# Fitting an antibody to the acidic face of an HMA domain

The surface that the binder covered was built around a helix rich in aspartate and glutamate. It ran on through a short loop into a strand and took in the edge of a second helix. The target was an HMA domain-containing protein from Gemmatimonadota, possibly one domain of a larger chain, and the binder was an antibody Fv.

Target sequence: MEQVKFKIEGMTCHHCVHAVTSRLAKTPGVKVEDVQIGSATIMRDPALATIDQIEEAIADEGYTASVR

Starting heavy chain (HC) and light chain (LC): VH: EVQLVESGGGLVQPGGSLRLSCAASGYTLSNYIINWVRQAPGKGLEWVGRIKVQEGETQYSGKFKGRFTISADTSKNTAYLQMNSLRAEDTAVYYCARNSRWNPFVMDVWGQGTLVTVSS VL: DIQMTQSPSSLSASVGDRVTITCRSSQSITLSSGNKFLEWYQQKPGKAPKLLIYKADILQSGVPSRFSGSGSGTDFTLTISSLQPEDFATYYCFQRLRKEKTFGQGTKVEIK

The two are predicted to dock like this:
Amino acid sequence: MEQVKFKIEGMTCHHCVHAVTSRLAKTPGVKVEDVQIGSATIMRDPALATIDQIEEAIADEGYTASVR
Amino acid sequence: EVQLVESGGGLVQPGGSLRLSCAASGYTLSNYIINWVRQAPGKGLEWVGRIKVQEGETQYSGKFKGRFTISADTSKNTAYLQMNSLRAEDTAVYYCARNSRWNPFVMDVWGQGTLVTVSS
Amino acid sequence: DIQMTQSPSSLSASVGDRVTITCRSSQSITLSSGNKFLEWYQQKPGKAPKLLIYKADILQSGVPSRFSGSGSGTDFTLTISSLQPEDFATYYCFQRLRKEKTFGQGTKVEIK
Repeated sequence: MEQVKFKIEGMTCHHCVHAVTSRLAKTPGVKVEDVQIGSATIMRDPALATIDQIEEAIADEGYTASVR
Repeated sequence: EVQLVESGGGLVQPGGSLRLSCAASGYTLSNYIINWVRQAPGKGLEWVGRIKVQEGETQYSGKFKGRFTISADTSKNTAYLQMNSLRAEDTAVYYCARNSRWNPFVMDVWGQGTLVTVSS
Repeated sequence: DIQMTQSPSSLSASVGDRVTITCRSSQSITLSSGNKFLEWYQQKPGKAPKLLIYKADILQSGVPSRFSGSGSGTDFTLTISSLQPEDFATYYCFQRLRKEKTFGQGTKVEIK
């Protein structure tokens, strides 16, 4: 597994943090390490979870992720 | 065979309410997202909202958030669009469309649509 | 909200012609990773839309190879390399980057 850090636009409240955390925790191959307003840190298995899939998971919650 | 079938469309007066159904066959809805998309006669497509069926979590276009409610009943393998305070501008064909959970933004299966007509 | 503008609104072409449809977003829908939050849908009269292309340039299963997509940032293109009679339809781009998902206004393709 490798660590990836994201900047997350549109995430402005603690309810947003819970939504992103829950969505990422349900993403196969992703282990959530930390989610804060404006950021996320995760561990991913590159064979199971691509960066694109993680970005799309965060976009499904209504926010925009970019790799830091 | 994977299918979605909309029903419940029809003629309704302004200010009225209508509930549309989106019944799935060939698979279990609980693992999917159901979108509602509408198209006024002669016009383009307009996204209405979606539900994550397992979680019950919804998102709406800002135009519909106060008047339309999306729900699902997994025991009936069906999603719903409850439309209230209907206006003439809501006249449209209403489609439901699914995303897989693995690729949740790709609407790969669509129903045939059901026509809602709002007129006096 | 991200507005999607298609060009042209309509076109007429002959069987065998190369057809190009453009779609412009009011802000970038391509992430720094290169991930592109754009789909193309085809809709024939009286039918539901059908997914053609996702992530701007990936063909959906079962879609003929004469269809292709390209672009990044705010500017995207759908190309039909050799127009066939069954390609008479309206084509929509769709962005899904923000909560407010939006379609372009559509491009009607007519066969001469």

Every structure and every effect on binding came from a computer model's assessment of the interface, and none was measured. Residues were numbered sequentially along each chain, without an antibody numbering scheme.

In the starting design, the LC met target Asp52, Glu55, Glu56 and Ala59 on the helix, then Gly62 in the loop and Thr64 on the strand. The HC gathered mainly around target Asp60 and Glu61 at the helix's end. Each mutant was made from the best design so far, called the template, and compared with it.

## Along the acidic helix

The first mutant carried LC L31E, in CDR-L1, and its predicted affinity decreased. The leucine had rested against target Glu55. The model could not place the mutant with confidence, so its contacts were unknown. One plausible reading was that the edit removed a nonpolar contact and brought a negative charge up to another, where the two would repel.

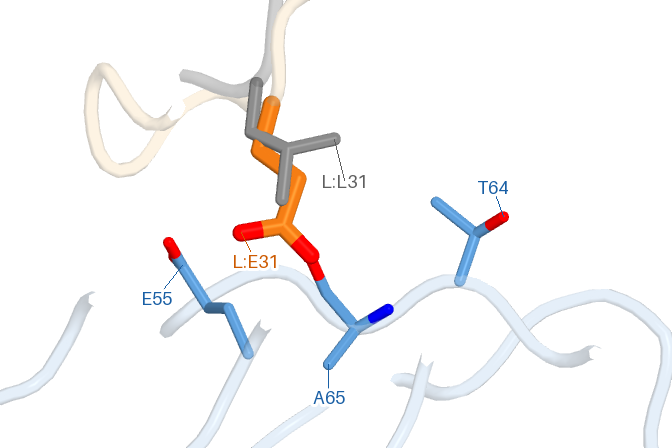
LC L31E is laid onto the earlier design's pose near target Glu55, Thr64 and Ala65, with the old side chain gray, the new one orange and the target's residues blue. Only one of the repeated predictions is pictured each time, with dashes for its possible hydrogen bonds; the text goes by what most predictions agree on, which may be fewer bonds.

HC E57R in CDR-H2 came together with LC E100P in CDR-L3, and this mutant was more likely to bind, by the model. HC Glu57 had sat close to the like charge of target Glu61, whereas arginine formed a salt bridge with it. LC position 100 kept no consistent contact with the target as either residue. Nearby, LC Arg98 lost its hydrogen bond to target Thr64, and LC Lys99 eased away from target Gly62. Turning repulsion into attraction was an appealing explanation, but neither edit was tested alone, so the credit belonged to the pair. Both entered the template.

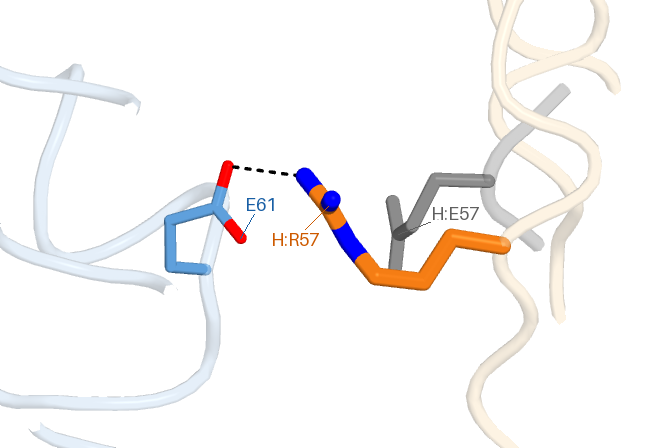
HC E57R is shown beside target Glu61.

With HC F105W, in CDR-H3, predicted affinity fell. Phenylalanine had lain against target Glu56 and Asp60, one helical turn apart. Tryptophan kept both contacts and reached target Ala57 as well, so the contacts did not explain the decrease. The larger ring may have fitted less comfortably against the helix, and phenylalanine stayed.

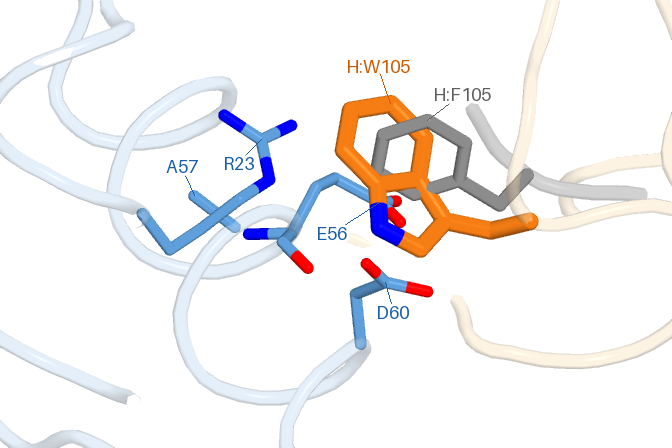
HC F105W appears among target Arg23, Glu56, Ala57 and Asp60.

The edit HC I33T, in CDR-H1, increased predicted affinity and was carried forward. Isoleucine and threonine each only grazed target Asp60. The visible gains lay elsewhere: HC Lys52 settled against target Glu61, and the backbone of LC Leu97 formed a hydrogen bond to target Thr64. A smaller, more polar side chain perhaps let the binder seat itself better around the aspartate.

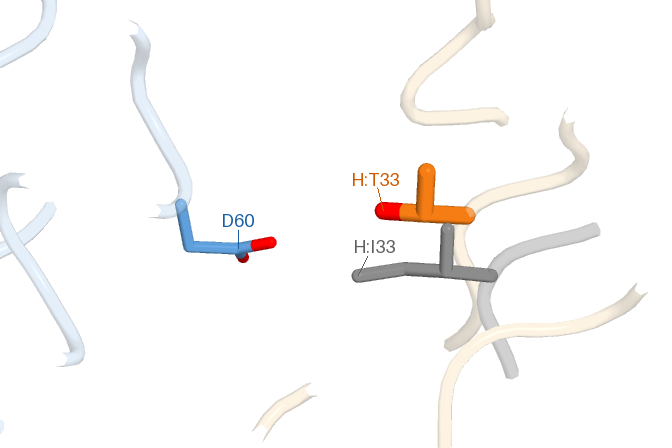
HC I33T is drawn with target Asp60.

## Around the rim and the adjoining loop

LC N35H, in CDR-L1, left predicted affinity about where it was. Asparagine had already hydrogen-bonded to target Asp52, Glu55 and Glu56 while leaning on Asp52. Histidine preserved those bonds and pressed against the glutamates too, and HC Asn103 gained a hydrogen bond to target Asp52. Either side chain apparently met this acidic cluster's need for a donor, and the template kept its asparagine.

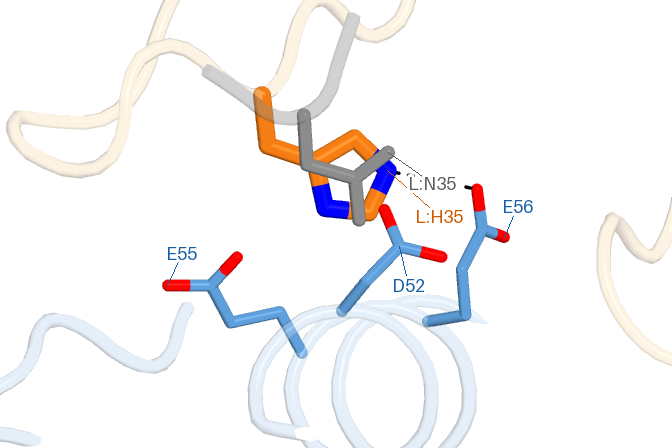
LC N35H is seen with target Asp52, Glu55 and Glu56.

By the model, the CDR-L3 mutant LC L97N was less likely to bind. Leucine had nestled against target Thr64 and bonded to it through the backbone. Asparagine did both and added a side-chain hydrogen bond. Other contacts appeared, including a bond from LC Arg98 to the same threonine, while LC Asn35 stopped leaning on target Asp52. The contacts gave no clear reason for the decrease, though stripping water from an amide can cost more than its new bonds repay. Leucine remained.

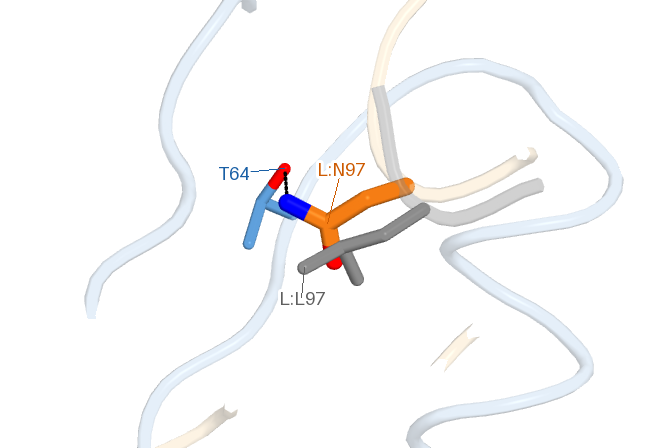
LC L97N is shown next to target Thor64.

HC E55D, in CDR-H2, made no appreciable difference to predicted affinity and was not kept. The binder's glutamate had formed a salt bridge with target Lys26 on the second helix, whereas aspartate, one carbon shorter, found no lasting partner. This suggested that the bridge contributed little, as is common for ion pairs exposed to water.

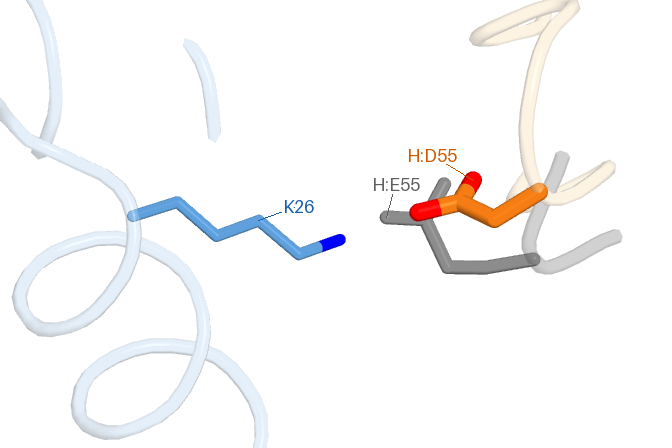
HC E55D appears with target Lys26.

Predicted affinity rose with LC K99I, in CDR-L3, and this mutant became the template. Lysine had been only brushing target Gly62, while isoleucine fitted against it. Glycine has no side chain and leaves its backbone open to close approach, which probably suited a compact hydrophobic partner. The gain came even though HC Gln59 lost its bond to the backbone of target Glu61 and HC Glu55 came near that residue's negative charge.

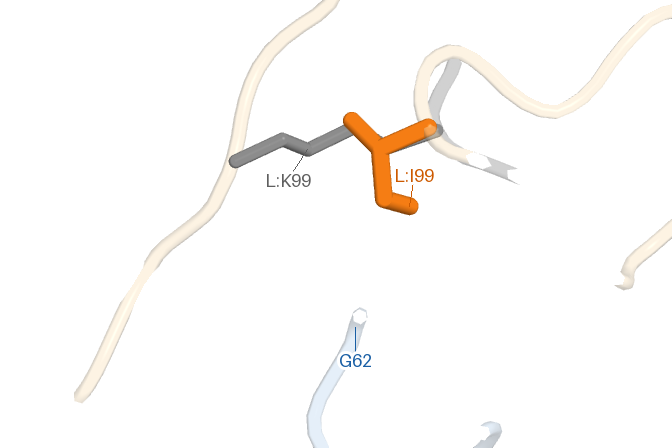
LC K99I is drawn beside target Gly62.

## The middle and end of the acidic helix

HC T33Q, back in CDR-H1, lowered predicted affinity. Glutamine made a hydrogen bond to target Asp60, which threonine had scarcely reached, but the surrounding contacts shifted. HC Lys52 no longer rested on target Glu61, and HC Gln59 replaced HC Arg50 in bonding to that residue's backbone. New links to target Lys26 and Gln53 did not make up the difference. Since threonine had now outperformed both isoleucine and glutamine, small size seemed to matter here, and it stayed.

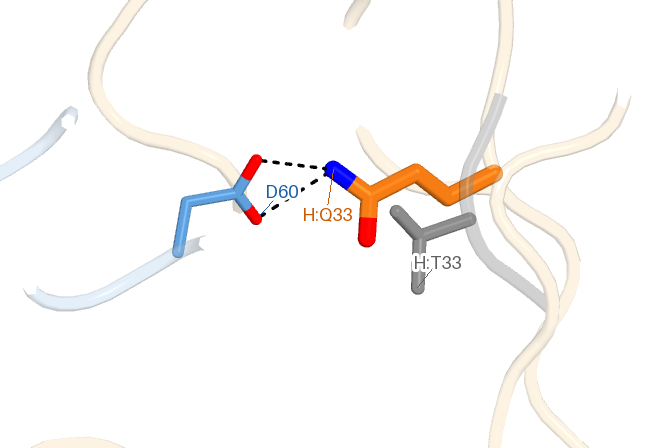
HC T33Q is shown with target Asp60.

The mutant LC F37Y, in CDR-L1, was far less likely to bind, by the model. Phenylalanine had spread across target Glu55, Glu56 and Ala59. Tyrosine hydrogen-bonded to the backbone of target Glu55 but stayed snug only with Ala59, and LC Asn35 lost its bond to target Glu56. Making room for the hydroxyl probably displaced the ring from its seat. Even glutamates offer nonpolar carbons for a ring to lie on, and the template kept the phenylalanine that could use them.

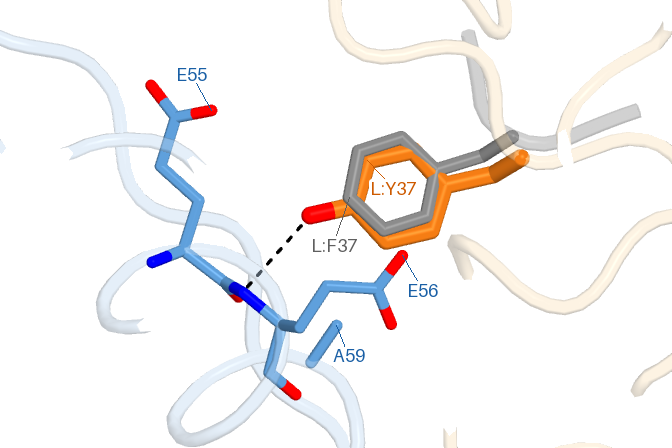
LC F37Y is seen among target Glu55, Glu56 and Ala59.

The same exchange in CDR-H3, HC F105Y, decreased predicted affinity. Tyrosine held on to target Glu56 but gave up the phenylalanine's contact with Asp60, and HC Asn99 lost its hydrogen bond to that aspartate. Together with the tryptophan mutant, this pointed to a site sized for a plain phenyl ring. The template was unchanged.

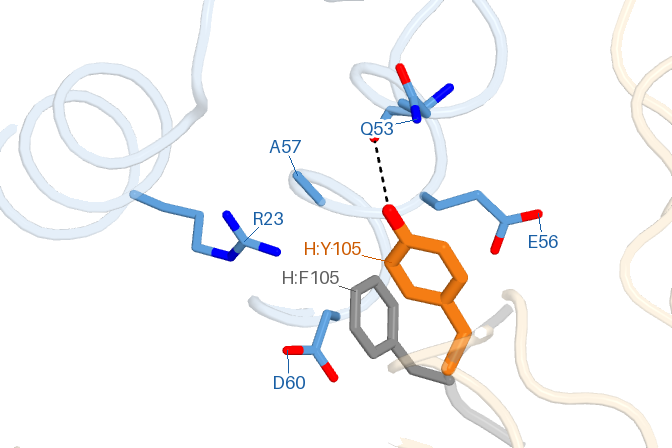
HC F105Y appears with target Arg23, Gln53, Glu56, Ala57 and Asp60.

HC K52Y, in CDR-H2, brought a large drop in predicted affinity. Lysine had formed salt bridges with target Asp60 and Glu61, at the price of lying near the positive target Arg23. Tyrosine escaped that repulsion but lost the bridges and merely skimmed target Lys26. HC Arg50 picked up a bridge to target Asp60, and HC Glu55 one to target Lys26, without rescuing the mutant. A positive charge serving both acids appeared to be worth much more than it cost, and lysine was retained.

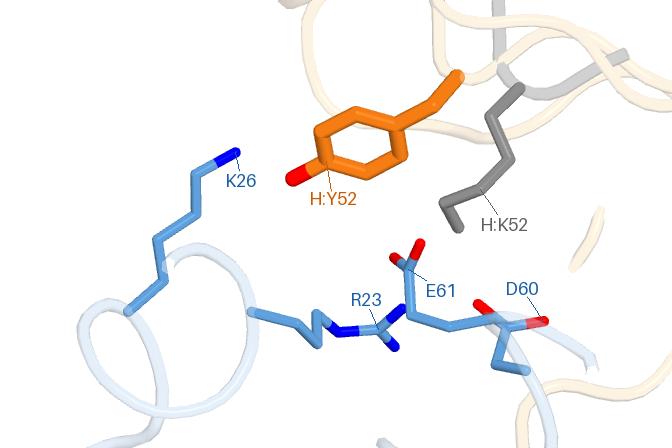
HC K52Y is drawn with target Arg23, Lys26, Asp60 and Glu61.

A mutant combining HC N99D in CDR-H3 with LC R96F in CDR-L3 was much less likely to bind, according to the model. HC Asn99 had hydrogen-bonded to target Asp60, and aspartate put a like charge there instead. LC Arg96 had formed a salt bridge with target Glu56, whereas phenylalanine made only glancing contact with target Ala59. HC Arg50 and HC Lys52 engaged target Asp60 more fully, but contacts elsewhere with target Glu56 and Thr64 were lost. Both edits made the binder more negative against an acidic surface, and their shares of the loss could not be separated. Neither was kept.

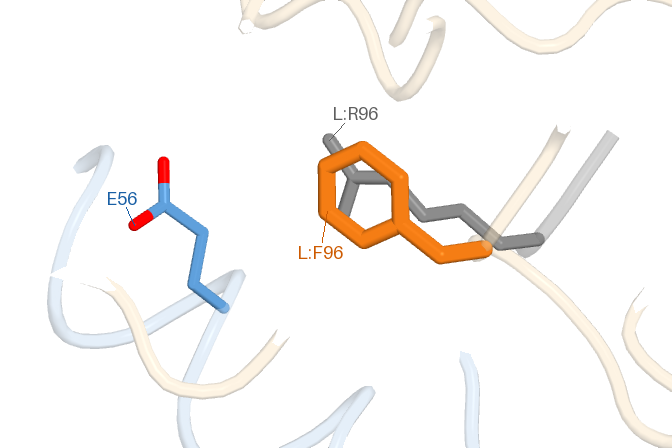
LC R96F is shown near target Glu56.

## Where the helix turns into the loop

Predicted affinity decreased with HC R57K, in CDR-H2. Arginine had made both a salt bridge to target Glu61 and a hydrogen bond to its backbone, and lysine kept only the bridge. HC Gln59 took over from HC Arg50 at that backbone, and LC Leu97 lost its backbone bond to target Thor64. Charge alone therefore seemed insufficient. Arginine, whose longer reach and broad guanidinium group could serve side chain and backbone together, stayed in the template.

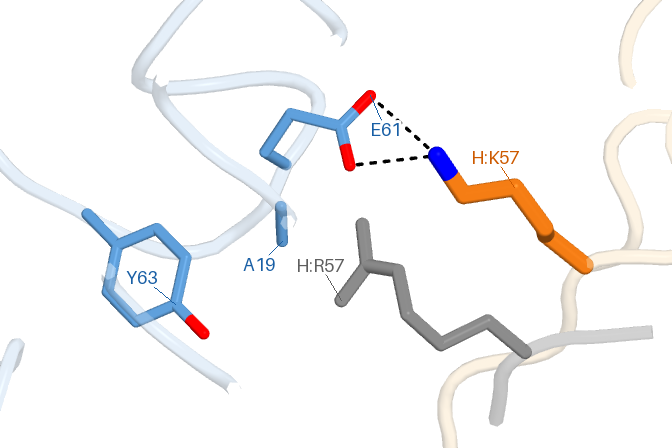
HC R57K is seen with target Ala19, Glu61 and Tyr63.

The mutant HC R50Q, also in CDR-H2, was about as likely to bind as the template, by the model, and was not adopted. Arginine had hydrogen-bonded to the backbone of target Asp60 and Glu61. Glutamine hardly reached target Asp60 and Gly62, but HC Lys52 gained a bond to the aspartate's backbone. The arginine's bonds were apparently either of little value or readily replaced.

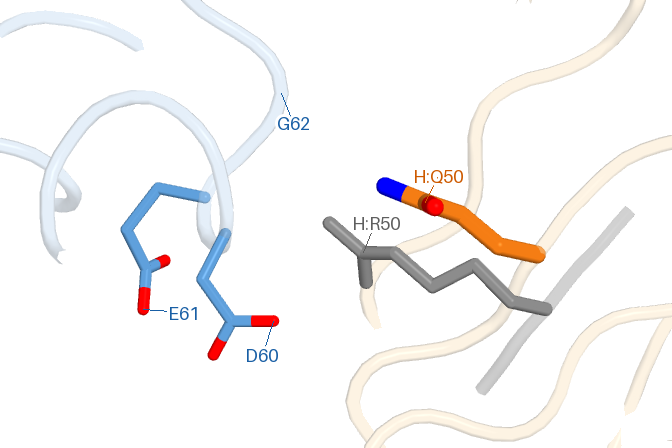
HC R50Q appears beside target Asp60, Glu61 and Gly62.

At the same position, HC R50F increased predicted affinity and was carried forward. Phenylalanine gave up the arginine's backbone bonds and lay against target Gly62, which LC Ile99 also covered. Around it, HC Thr33 gained a hydrogen bond to target Asp60, HC Lys52 bonded to that residue's backbone, and HC Glu55 regained its bridge to target Lys26. Glutamine had removed the charge without benefit, so the gain probably came from the ring and the way its neighbors settled around it.

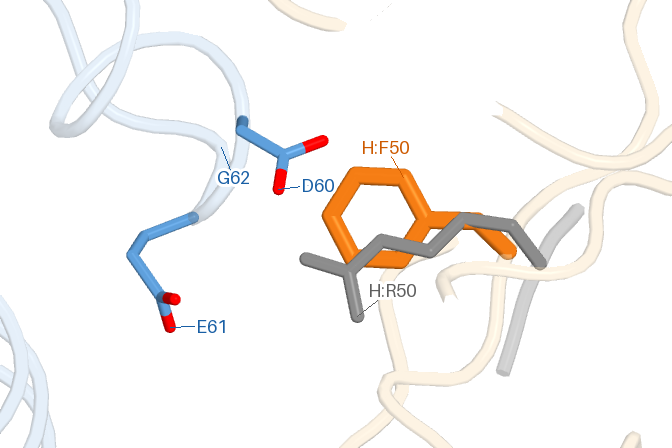
HC R50F is drawn beside target Asp60, Glu61 and Gly62.

## The whole interface

The best design carried HC I33T, R50F and E57R together with LC K99I and E100P. By the model, it was far more likely to bind than the starting design, and its interface was predicted with confidence.

Its sequence: VH: EVQLVESGGGLVQPGGSLRLSCAASGYTLSNYTINWVRQAPGKGLEWVGFIKVQEGRTQYSGKFKGRFTISADTSKNTAYLQMNSLRAEDTAVYYCARNSRWNPFVMDVWGQGTLVTVSS VL: DIQMTQSPSSLSASVGDRVTITCRSSQSITLSSGNKFLEWYQQKPGKAPKLLIYKADILQSGVPSRFSGSGSGTDFTLTISSLQPEDFATYYCFQRLRIPKTFGQGTKVEIK

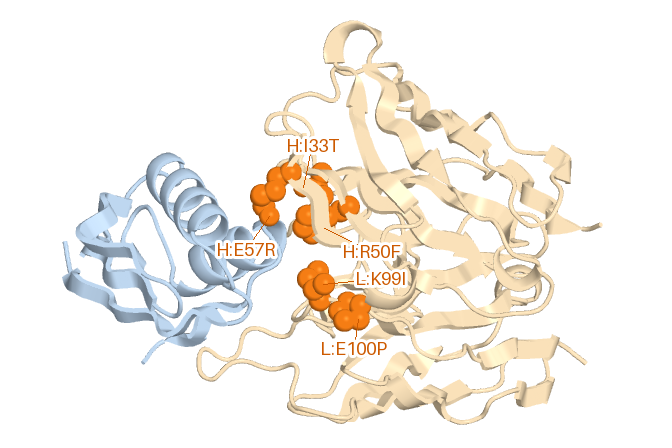
The whole final complex is shown with the target pale blue, the binder pale orange and the side chains that differ from the start as orange spheres.

The predictions favored well-placed positive charges facing the acidic helix: lysine at HC 52 for target Asp60 and Glu61, and arginine over lysine at HC 57 for target Glu61. They also favored keeping LC Arg96 on target Glu56 and neutral HC Asn99 on target Asp60, although these two were only tested together. Small, polar threonine did best at HC 33, and either asparagine or histidine served as the donor at LC 35.

Between the charges, the predictions favored close nonpolar contact. That meant phenylalanines at LC 37 and HC 105 on the helix, leucines at LC 31 and LC 97 against target Glu55 and Thr64 respectively, and HC Phe50 with LC Ile99 over target Gly62.

The predictions ran against new negative charges facing the target's acids, hydroxyls on the rings that lay on the helix, and extra bulk at HC 33 or HC 105. A new hydrogen bond was not enough in itself, since HC Gln33, LC Tyr37 and LC Asn97 each made one and each lowered predicted affinity.